The target was a C4-type zinc ribbon domain-containing protein from an Eisenbacteria bacterium, possibly just one domain of it, and the binder was a 123-residue nanobody. Every structure and binding effect described here was computed, and none was measured. Residues are numbered sequentially along each chain, not by an antibody scheme.

Target: MNDQLQALVALQDLDLLIREAKDPERATQEEELGFPLGGVDKLERTRERLAKQIDDRLLQLYERMSRRYDRVVVRVEGSVCLGCFMGLPTAATRRVSDSRRVENCENCGRILYRI

Starting design: QVQLVESGGGLAQAGGSLRLSCAASGRTGGIRIAAWFRQPPGKEREFVAAGYFLVDLTYYADSVKGRFTISRDNAKNTVYLQMNSLKPEDTAVYYCAAATEFKLVLASSMDYWGQGTQVTVSS

Modelled complex:
Amino acid sequence: MNDQLQALVALQDLDLLIREAKDPERATQEEELGFPLGGVDKLERTRERLAKQIDDRLLQLYERMSRRYDRVVVRVEGSVCLGCFMGLPTAATRRVSDSRRVENCENCGRILYRI
Amino acid sequence: QVQLVESGGGLAQAGGSLRLSCAASGRTGGIRIAAWFRQPPGKEREFVAAGYFLVDLTYYADSVKGRFTISRDNAKNTVYLQMNSLKPEDTAVYYCAAATEFKLVLASSMDYWGQGTQVTVSS
């Protein structure tokens, strides 16, 4: 997996964590358990730094698709997109494995990666 | 699938330092979070420090901020807790924990736990 896709997966993980950290029910539970809630600002600053490492076109694609899906960057398992669970053509599956470029699922449009 | 083993505990004097290690083995490639918790005598387990090392993000309990540092050695699959300026209040069993998803660090959120290592800080 190339460095750009790795950074994008981490950005997605951060975005999901930020959403969890802003949930009022989770915020109350964290105070009771001692985890410092002041970390939301820190998470957002970390997101900003990571976003700067990502190519602008890729980041814009991710941001646009995030309005539609909670998980935009998804793994391919075998020949299956784990975002929409549809099979991919053999050629598309090989491109995800061999490509240094970003590949999108032909069915759902999600950004694909393979471990 | 993952085993965590703490080491480096023991007796220290107030103002002293200790370095705890947490060696991970097994299928460690899925670990996203490493954390330290502690259980002082007669008290409930409490959060100490957490690392989201893929994004270079660390968190600390207010009681240890500035004194403790969590870090990782990727080559050794080992996470450390450097404890400086130790106080008697730091006396506890220290536990290493890990999780496979990016999530808030709560005890209930951890997938794997070590057995614990005793740290005792005398006056």
């Amino acid at each position: 997996m190339n460095d750009q896709l790795q950074a994008l997966v981490a950005l997605q993980d951060l975005d999901l964590l930020i959403r969890e950290a802003k949930d009022p029910e989770r915020a109350t539970q964290e105070e009771e358990l001692g985890f410092p809630l002041g970390g939301v600002d820190k998470l957002e600053r970390t997101r900003e730094r990571l976003a700067k490492q990502i190519d602008d076109r890729l980041l814009q694609l991710y941001e646009r698709m995030s309005r539609r899906y909670d998980r935009v960057v998804v793994r391919v398992e075998g020949s299956v997109c784990l975002g929409c669970f549809m099979g991919l053509p053999t050629a598309a599956t090989r491109r995800v494995s061999d490509s240094r470029r970003v590949e999108n699922c032909e069915n759902c449009g999600r950004i694909l990666y393979r471990i | 699938q993952v085993q965590l083993v703490e080491s480096g505990g023991g007796l220290a004097q107030a103002g002293g330092s200790l370095r705890l290690s947490c060696a991970a083995s097994g299928r460690t490639g899925g670990i996203r979070i490493a954390a330290w918790f502690r259980q002082p005598p007669g008290k409930e387990r409490e959060f100490v420090a957490a690392g989201y090392f893929l994004v270079d993000l660390t968190y600390y309990a207010d009681s240890v901020k500035g004194r403790f540092t969590i870090s990782r050695d990727n080559a050794k699959n080992t996470v450390y807790l450097q404890m400086n300026s130790l106080k008697p209040e730091d006396t506890a069993v220290y536990y290493c924990a890990a999780a496979t998803e990016f999530k808030l660090v709560l005890a209930s959120s951890m997938d794997y736990w070590g057995q614990g290592t005793q740290v005792t800080v005398s006056s």

At the start, the nanobody lay across the target's helices and a loop between them. In CDR1, R32 formed a salt bridge with target D13. In CDR2, Y52 rested on target L17, while V55, L57, T58 and Y59 followed the helix carrying K42, L43 and T46. CDR3 stretched from target D13 past E20 to the loop residues L33 and F35, and framework F47 covered target F35 and P36.

Each variant was built on the best design so far, the incumbent, and compared with it. Edits always name binder residues.

## Variant 1: position 57

The edit L57->H replaced a CDR2 leucine that lay against target K42 and L43. Predicted binding was far weaker, and the starting design stayed. No reliable pose emerged. Histidine, flat and polar, was probably a poor partner for a leucine and the hydrocarbon stem of a lysine.

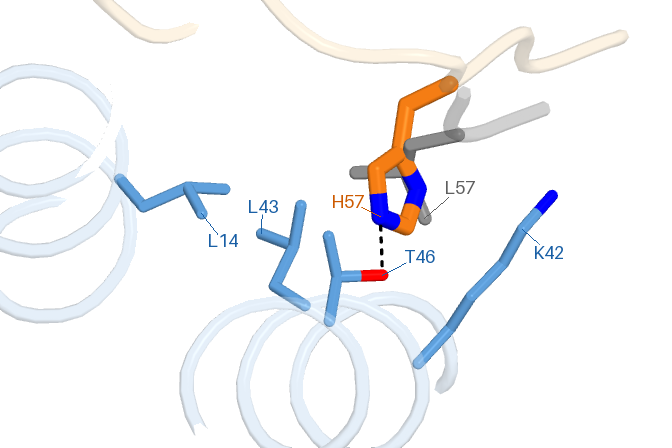
L57->H beside target L14, K42, L43 and T46, with the old side chain gray, the new one orange and target residues blue. These views use one predicted model apiece and draw its polar contacts as dashes; a bond that most other predictions lack is treated as absent in the text.

## Variant 2: positions 32, 59, 104 and 109

This variant combined R32->G, Y59->I, L104->N and S109->D. R32 had paired with target D13, Y59 had touched F35, G39, K42 and L43, and L104 had met L17, E20, A21 and E30. S109 had no stable partner.

The calculation strongly disfavored the set, which was dropped, and could not place the binder with confidence. Removing a salt bridge and altering hydrophobic contacts together may have been too much, but no single edit could be blamed.

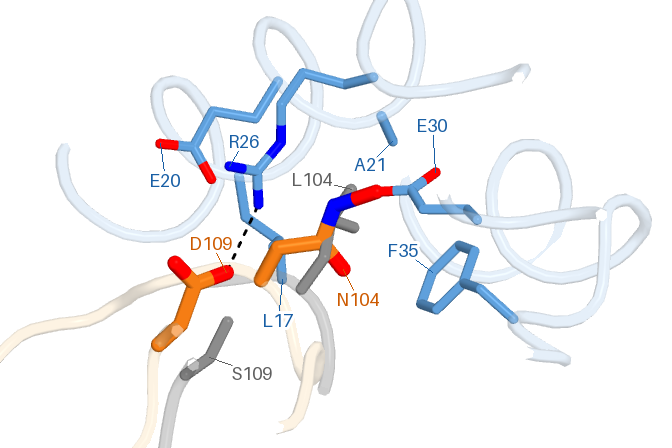
L104->N and S109->D, shown with target L17, E20, A21, R26, E30 and F35.

## Variant 3: positions 55, 59, 104 and 109

Next came V55->D, Y59->N, L104->K and S109->R. V55 had rested on target T46, while Y59 and L104 held the contacts just described and S109 was free.

The modelled interface deteriorated sharply, leaving the incumbent in place. There was no dependable pose to inspect, though trading so much nonpolar contact surface for polar and charged groups was a plausible cause.

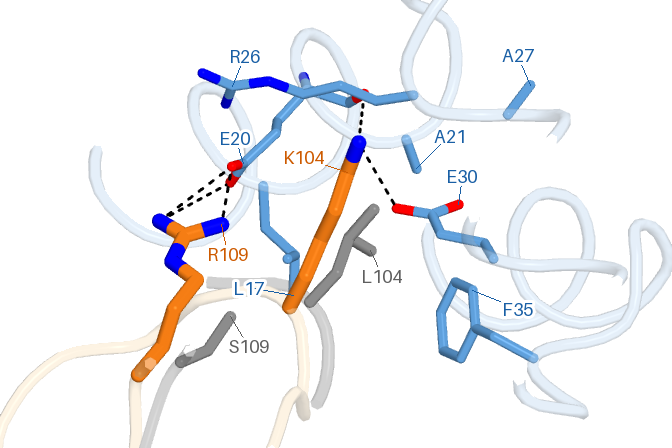
L104->K and S109->R, with target L17, E20, A21, R26, E30 and F35 nearby.

## Variant 4: position 30

G30->L added a side chain in CDR1, where glycine had made no lasting contact. The modelled interface improved, and this variant became the incumbent.

L30 lay against R75 on a target strand. Binder R27 gained a salt bridge with target E77, though it also approached the like-charged R75, and binder R32 gained a hydrogen bond to Y113. Binder Y59 slipped off K42 and L43. Leucine probably used the arginine's nonpolar stem as a foothold, drawing CDR1 onto additional surface.

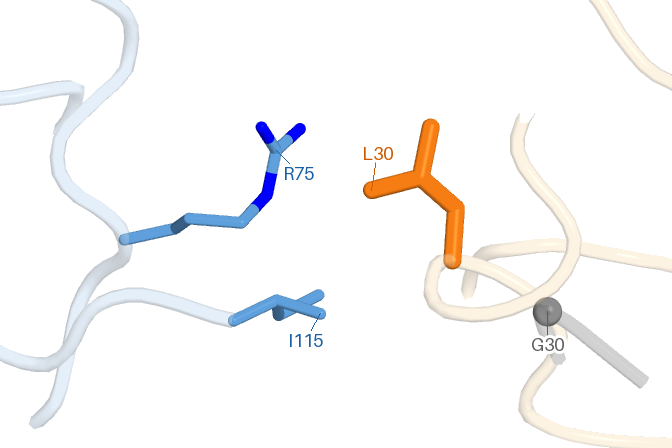
G30->L next to target R75 and I115.

## Variant 5: leucine 106

L106->H changed a CDR3 residue that now leaned on target L33. Predicted binding was weaker, so leucine was kept.

Histidine only grazed target R26 and F35. Elsewhere, binder L54 lost V9 and A10, and binder Y59 lost F35. Giving up the L33 contact appeared to unsettle CDR2 as well.

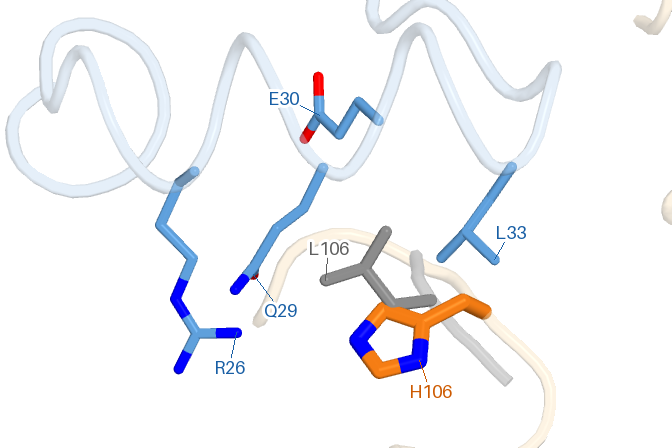
L106->H among target R26, Q29, E30 and L33.

## Variant 6: position 106 again

L106->Y put a larger ring in place of the same leucine beside target L33. The calculation disfavored it, and the incumbent stood.

Tyrosine reached target Q29, L33 and F35, but binder L54 again lost V9 and A10, and binder V55 lost A10. Both rings may have nudged the binder enough to loosen CDR2, outweighing any local gain.

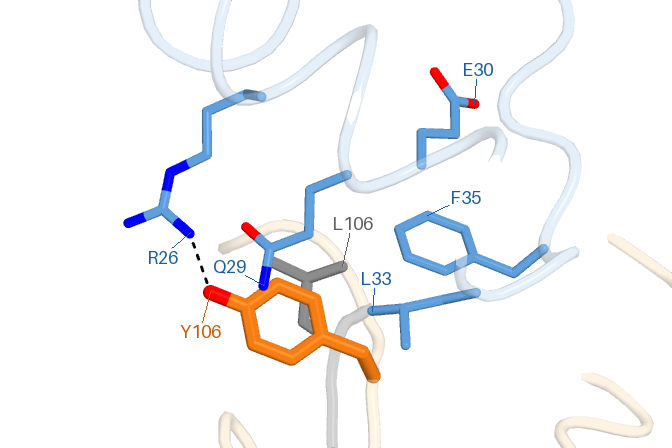
L106->Y with target R26, Q29, E30, L33 and F35.

## Variant 7: position 59

Y59->D replaced the CDR2 ring that now covered target F35 and P36. The modelled interface deteriorated, and the edit was discarded. Aspartate held no consistent contact. Short and charged, it presumably could neither reach nor complement this hydrophobic loop.

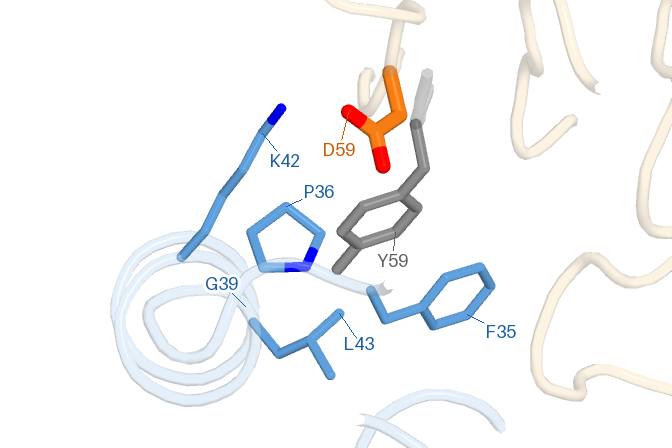
Y59->D facing target F35, P36, G39, K42 and L43.

## Variant 8: position 103

K103->R kept the positive charge on a CDR3 residue that only brushed target L17 and E20. Predicted binding weakened, and lysine stayed. Arginine was just as marginal, while binder F47 lost target P36. The local contacts did not explain the decline.

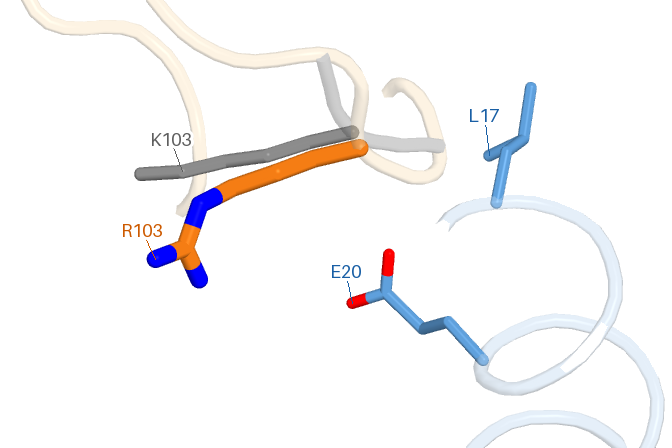
K103->R near target L17 and E20.

## Variant 9: positions 32, 57, 59 and 104

Here R32->Y, L57->Y, Y59->N and L104->K came together. R32 had engaged target D13 and Y113, L57 had met K42 and L43, Y59 had covered F35 and P36, and L104 had touched L17 and E20.

The combination was heavily disfavored by the calculation and set aside. It yielded no trustworthy pose. With all three CDRs disturbed at contact points, the individual costs could not be separated.

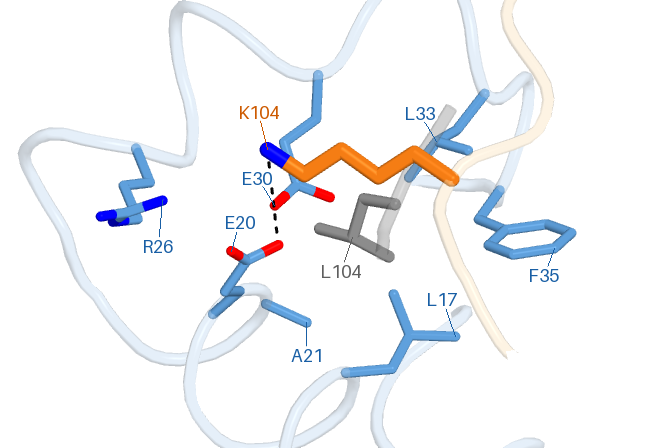
L104->K amid target L17, E20, A21, R26, E30, L33 and F35.

## Variant 10: position 102

F102->P exchanged a CDR3 phenylalanine lying on target D13 and L17 for a small, rigid ring. Predicted binding was stronger, and the variant took over as incumbent, carrying L30 with it.

Proline sat against target D13 and L16, and neighboring binder E101 gained a salt bridge with R71. Reduced bulk and a restrained backbone may have let CDR3 settle where that pair could form.

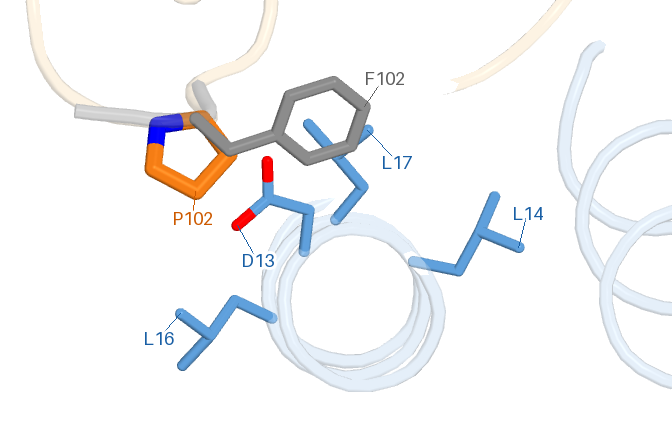
F102->P beside target D13, L14, L16 and L17.

## Variant 11: positions 27, 29, 52 and 102

The edits were R27->M, G29->S, Y52->K and P102->V. R27 had paired with target E77 near R75, G29 had skimmed I115, Y52 had rested on L17, and P102 had met D13 and L16.

The modelled interface deteriorated greatly, and none was kept. The binder's placement became uncertain. The lost salt bridge, a charge beside target L17 and a freer CDR3 were all possible contributors.

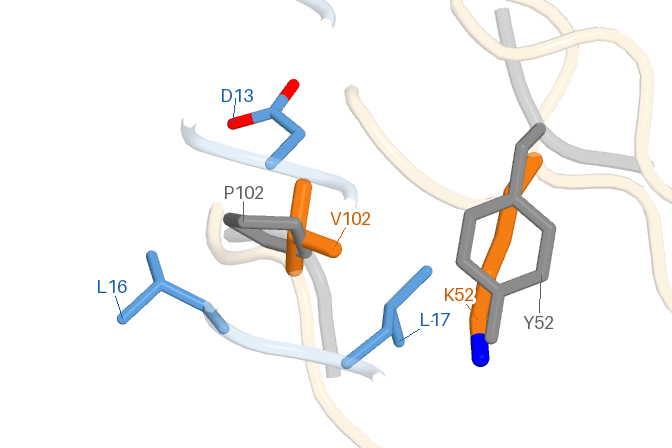
P102->V and Y52->K with target D13, L16 and L17.

## Variant 12: position 105

V105->L enlarged a CDR3 side chain touching target F35. Predicted binding was essentially unchanged, so valine remained. Leucine kept the F35 contact, while binder L57 lost L43. The site seemed to accept either aliphatic residue without rewarding the extra carbon.

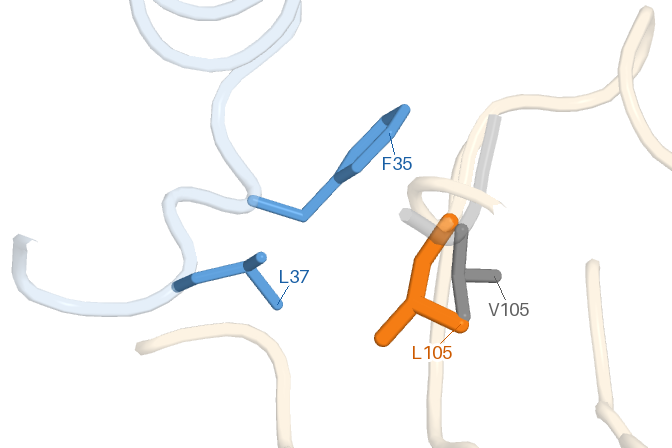
V105->L next to target F35 and L37.

## Variant 13: position 52

Y52->F removed the hydroxyl from the CDR2 ring on target L17. The calculation had no clear preference, and the incumbent was retained. Phenylalanine still met L17, while binder Y59 picked up K42 and binder L104 picked up F35. Apparently the hydroxyl was dispensable.

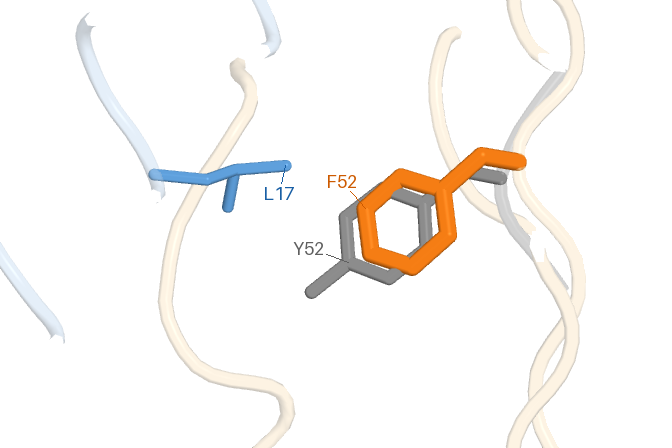
Y52->F against target L17.

## Variant 14: position 103 again

K103->R returned, now beside P102, with the lysine still only glancing off target L17 and E20. This time the modelled interface was about as good as before, and the edit was not adopted.

Arginine formed a salt bridge with target E20 but also neared R26, so attraction and repulsion may have cancelled. In neither background did it offer an advantage.

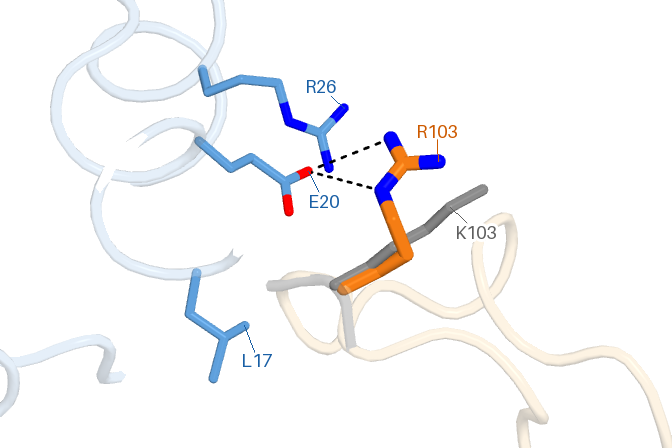
K103->R with target L17, E20 and R26.

## Variant 15: position 107

A107->P altered a CDR3 residue with no regular target contact. Predicted binding held level, and alanine stayed. Proline found no partner either, suggesting that the loop tolerated stiffening here but gained nothing from it.

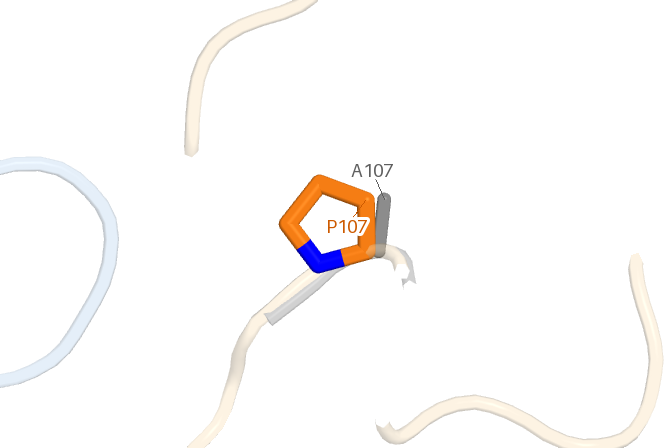
A107->P, with no target residue close enough to be drawn.

## Variant 16: position 29

G29->N gave a side chain to the CDR1 glycine that skimmed target I115. The modelled interface neither improved nor deteriorated appreciably, and the incumbent stood. Asparagine made fuller contact with I115, but a polar amide against isoleucine probably earned little.

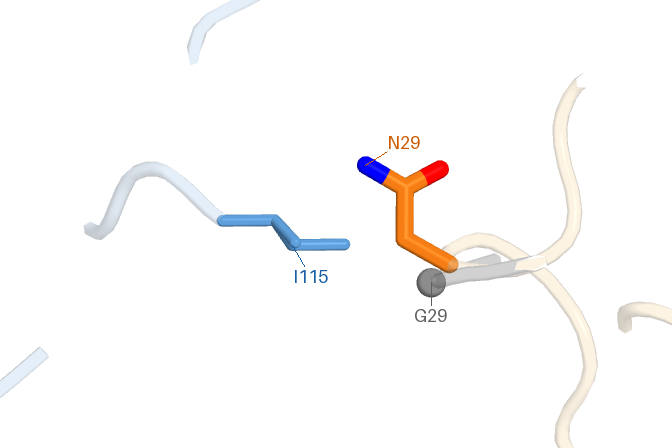
G29->N beside target I115.

## Variant 17: positions 52, 54, 59 and 106

This variant joined Y52->F, L54->G, Y59->F and L106->R. Y52 had rested on target L17, L54 on V9 and A10, and L106 on L33, while Y59 by now only grazed K42 and L43. The calculation favored the combination, and all four edits entered the new incumbent.

F59 spanned target F35, P36, K42 and L43. F52 kept L17, R106 kept L33, and G54 just brushed Q6 and A10. Binder V105 gained a backbone-to-backbone hydrogen bond with target G34, binder F47 moved from F35 to G34, and binder L104 reached F35. The binder's R32 lost Y113, and its V55 lost A10.

A closer fit around the target loop was a likely explanation, but no edit could be credited alone. Only Y52->F had been tried singly, with a neutral outcome.

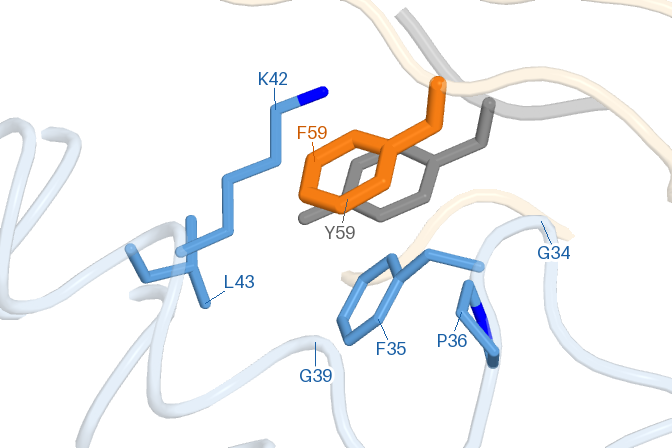
Y59->F with target G34, F35, P36, G39, K42 and L43.

## Variant 18: positions 29, 30, 58 and 103

G29->F, L30->Q, T58->S and K103->D were made together. G29 had skimmed target I115, L30 had lain on R75 and I115, T58 had hydrogen-bonded to K42 through backbone, and K103 had brushed L17 and E20. Predicted binding was much weaker, and the set was rejected.

The pose shifted. F29 and Q30 had no steady partners, S58 scarcely reached target K42, and D103 grazed E20, R26 and R71. Binder L104 and V105 lost their backbone hydrogen bonds, and binder R106 neared the like-charged R26. Losing the CDR1 foothold may have contributed, though no edit was isolated.

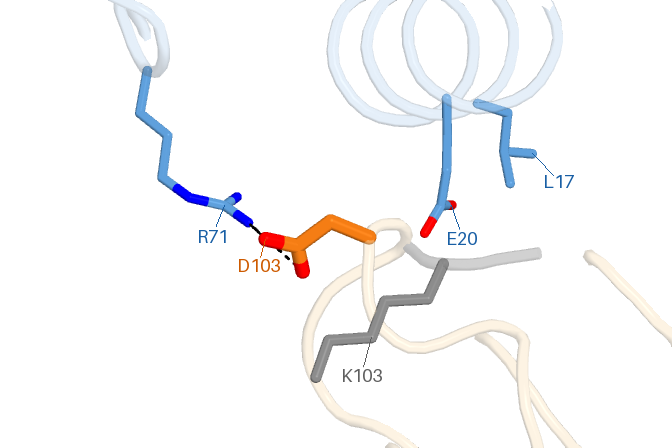
K103->D near target L17, E20 and R71.

## Variant 19: position 104

L104->D replaced a leucine that touched target E20, A21, L33 and F35 and made a backbone hydrogen bond to E20. The modelled interface deteriorated, so leucine was retained.

Aspartate formed a salt bridge with target R26 but sat close to the negative E20. Binder P102 gained L17, while binder F47 and V105 both lost G34. The new ion pair probably could not repay the repulsion and the lost hydrophobic link between helix and loop.

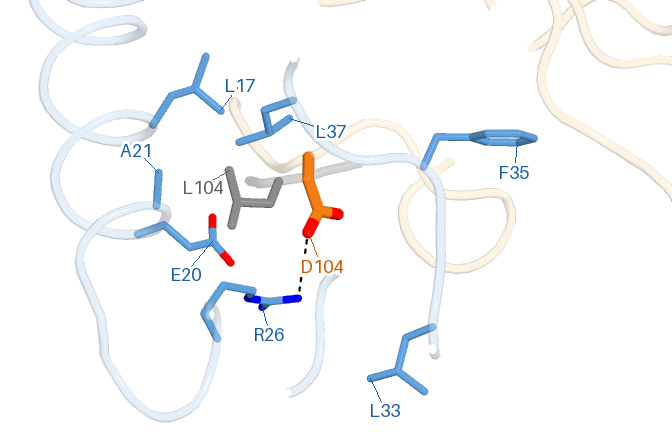
L104->D among target L17, E20, A21, R26, L33, F35 and L37.

## The resulting design

The best design overall was variant 17, carrying G30->L, Y52->F, L54->G, Y59->F, F102->P and L106->R. The calculation favored it over the start by a wide margin and modelled its interface with confidence.

Final design: QVQLVESGGGLAQAGGSLRLSCAASGRTGLIRIAAWFRQPPGKEREFVAAGFFGVDLTFYADSVKGRFTISRDNAKNTVYLQMNSLKPEDTAVYYCAAATEPKLVRASSMDYWGQGTQVTVSS

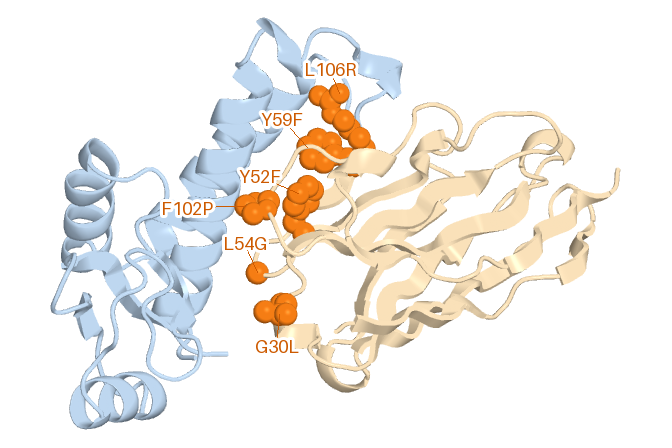
The whole final complex, with the target pale blue, the binder pale orange and side chains that differ from the start as orange spheres.

The predictions favored a hydrophobic center. On the binder, that meant leucine at 57 against the target's K42 helix, an aromatic ring at 59 spanning that helix and F35 and P36, either phenylalanine or tyrosine at 52 on L17, and leucine at 104 linking E20 and A21 to L33 and F35. Backbone hydrogen bonds from binder 58, 104 and 105 to target K42, E20 and G34 accompanied this packing.

Around that center, single edits supported leucine at binder 30, against target R75 and I115, and proline at 102, against D13 and L16. The favored design also paired binder R27, R32 and E101 with target E77, D13 and R71, although those salt bridges were never tested individually. At binder 106, a flexible chain reaching target L33 was accommodated.

The calculation argued against histidine at binder 57, aspartate at 59 or 104, histidine or tyrosine at 106, and replacing several contact residues with polar ones at once. It favored preserving the nonpolar contacts over adding a salt bridge beside a like charge.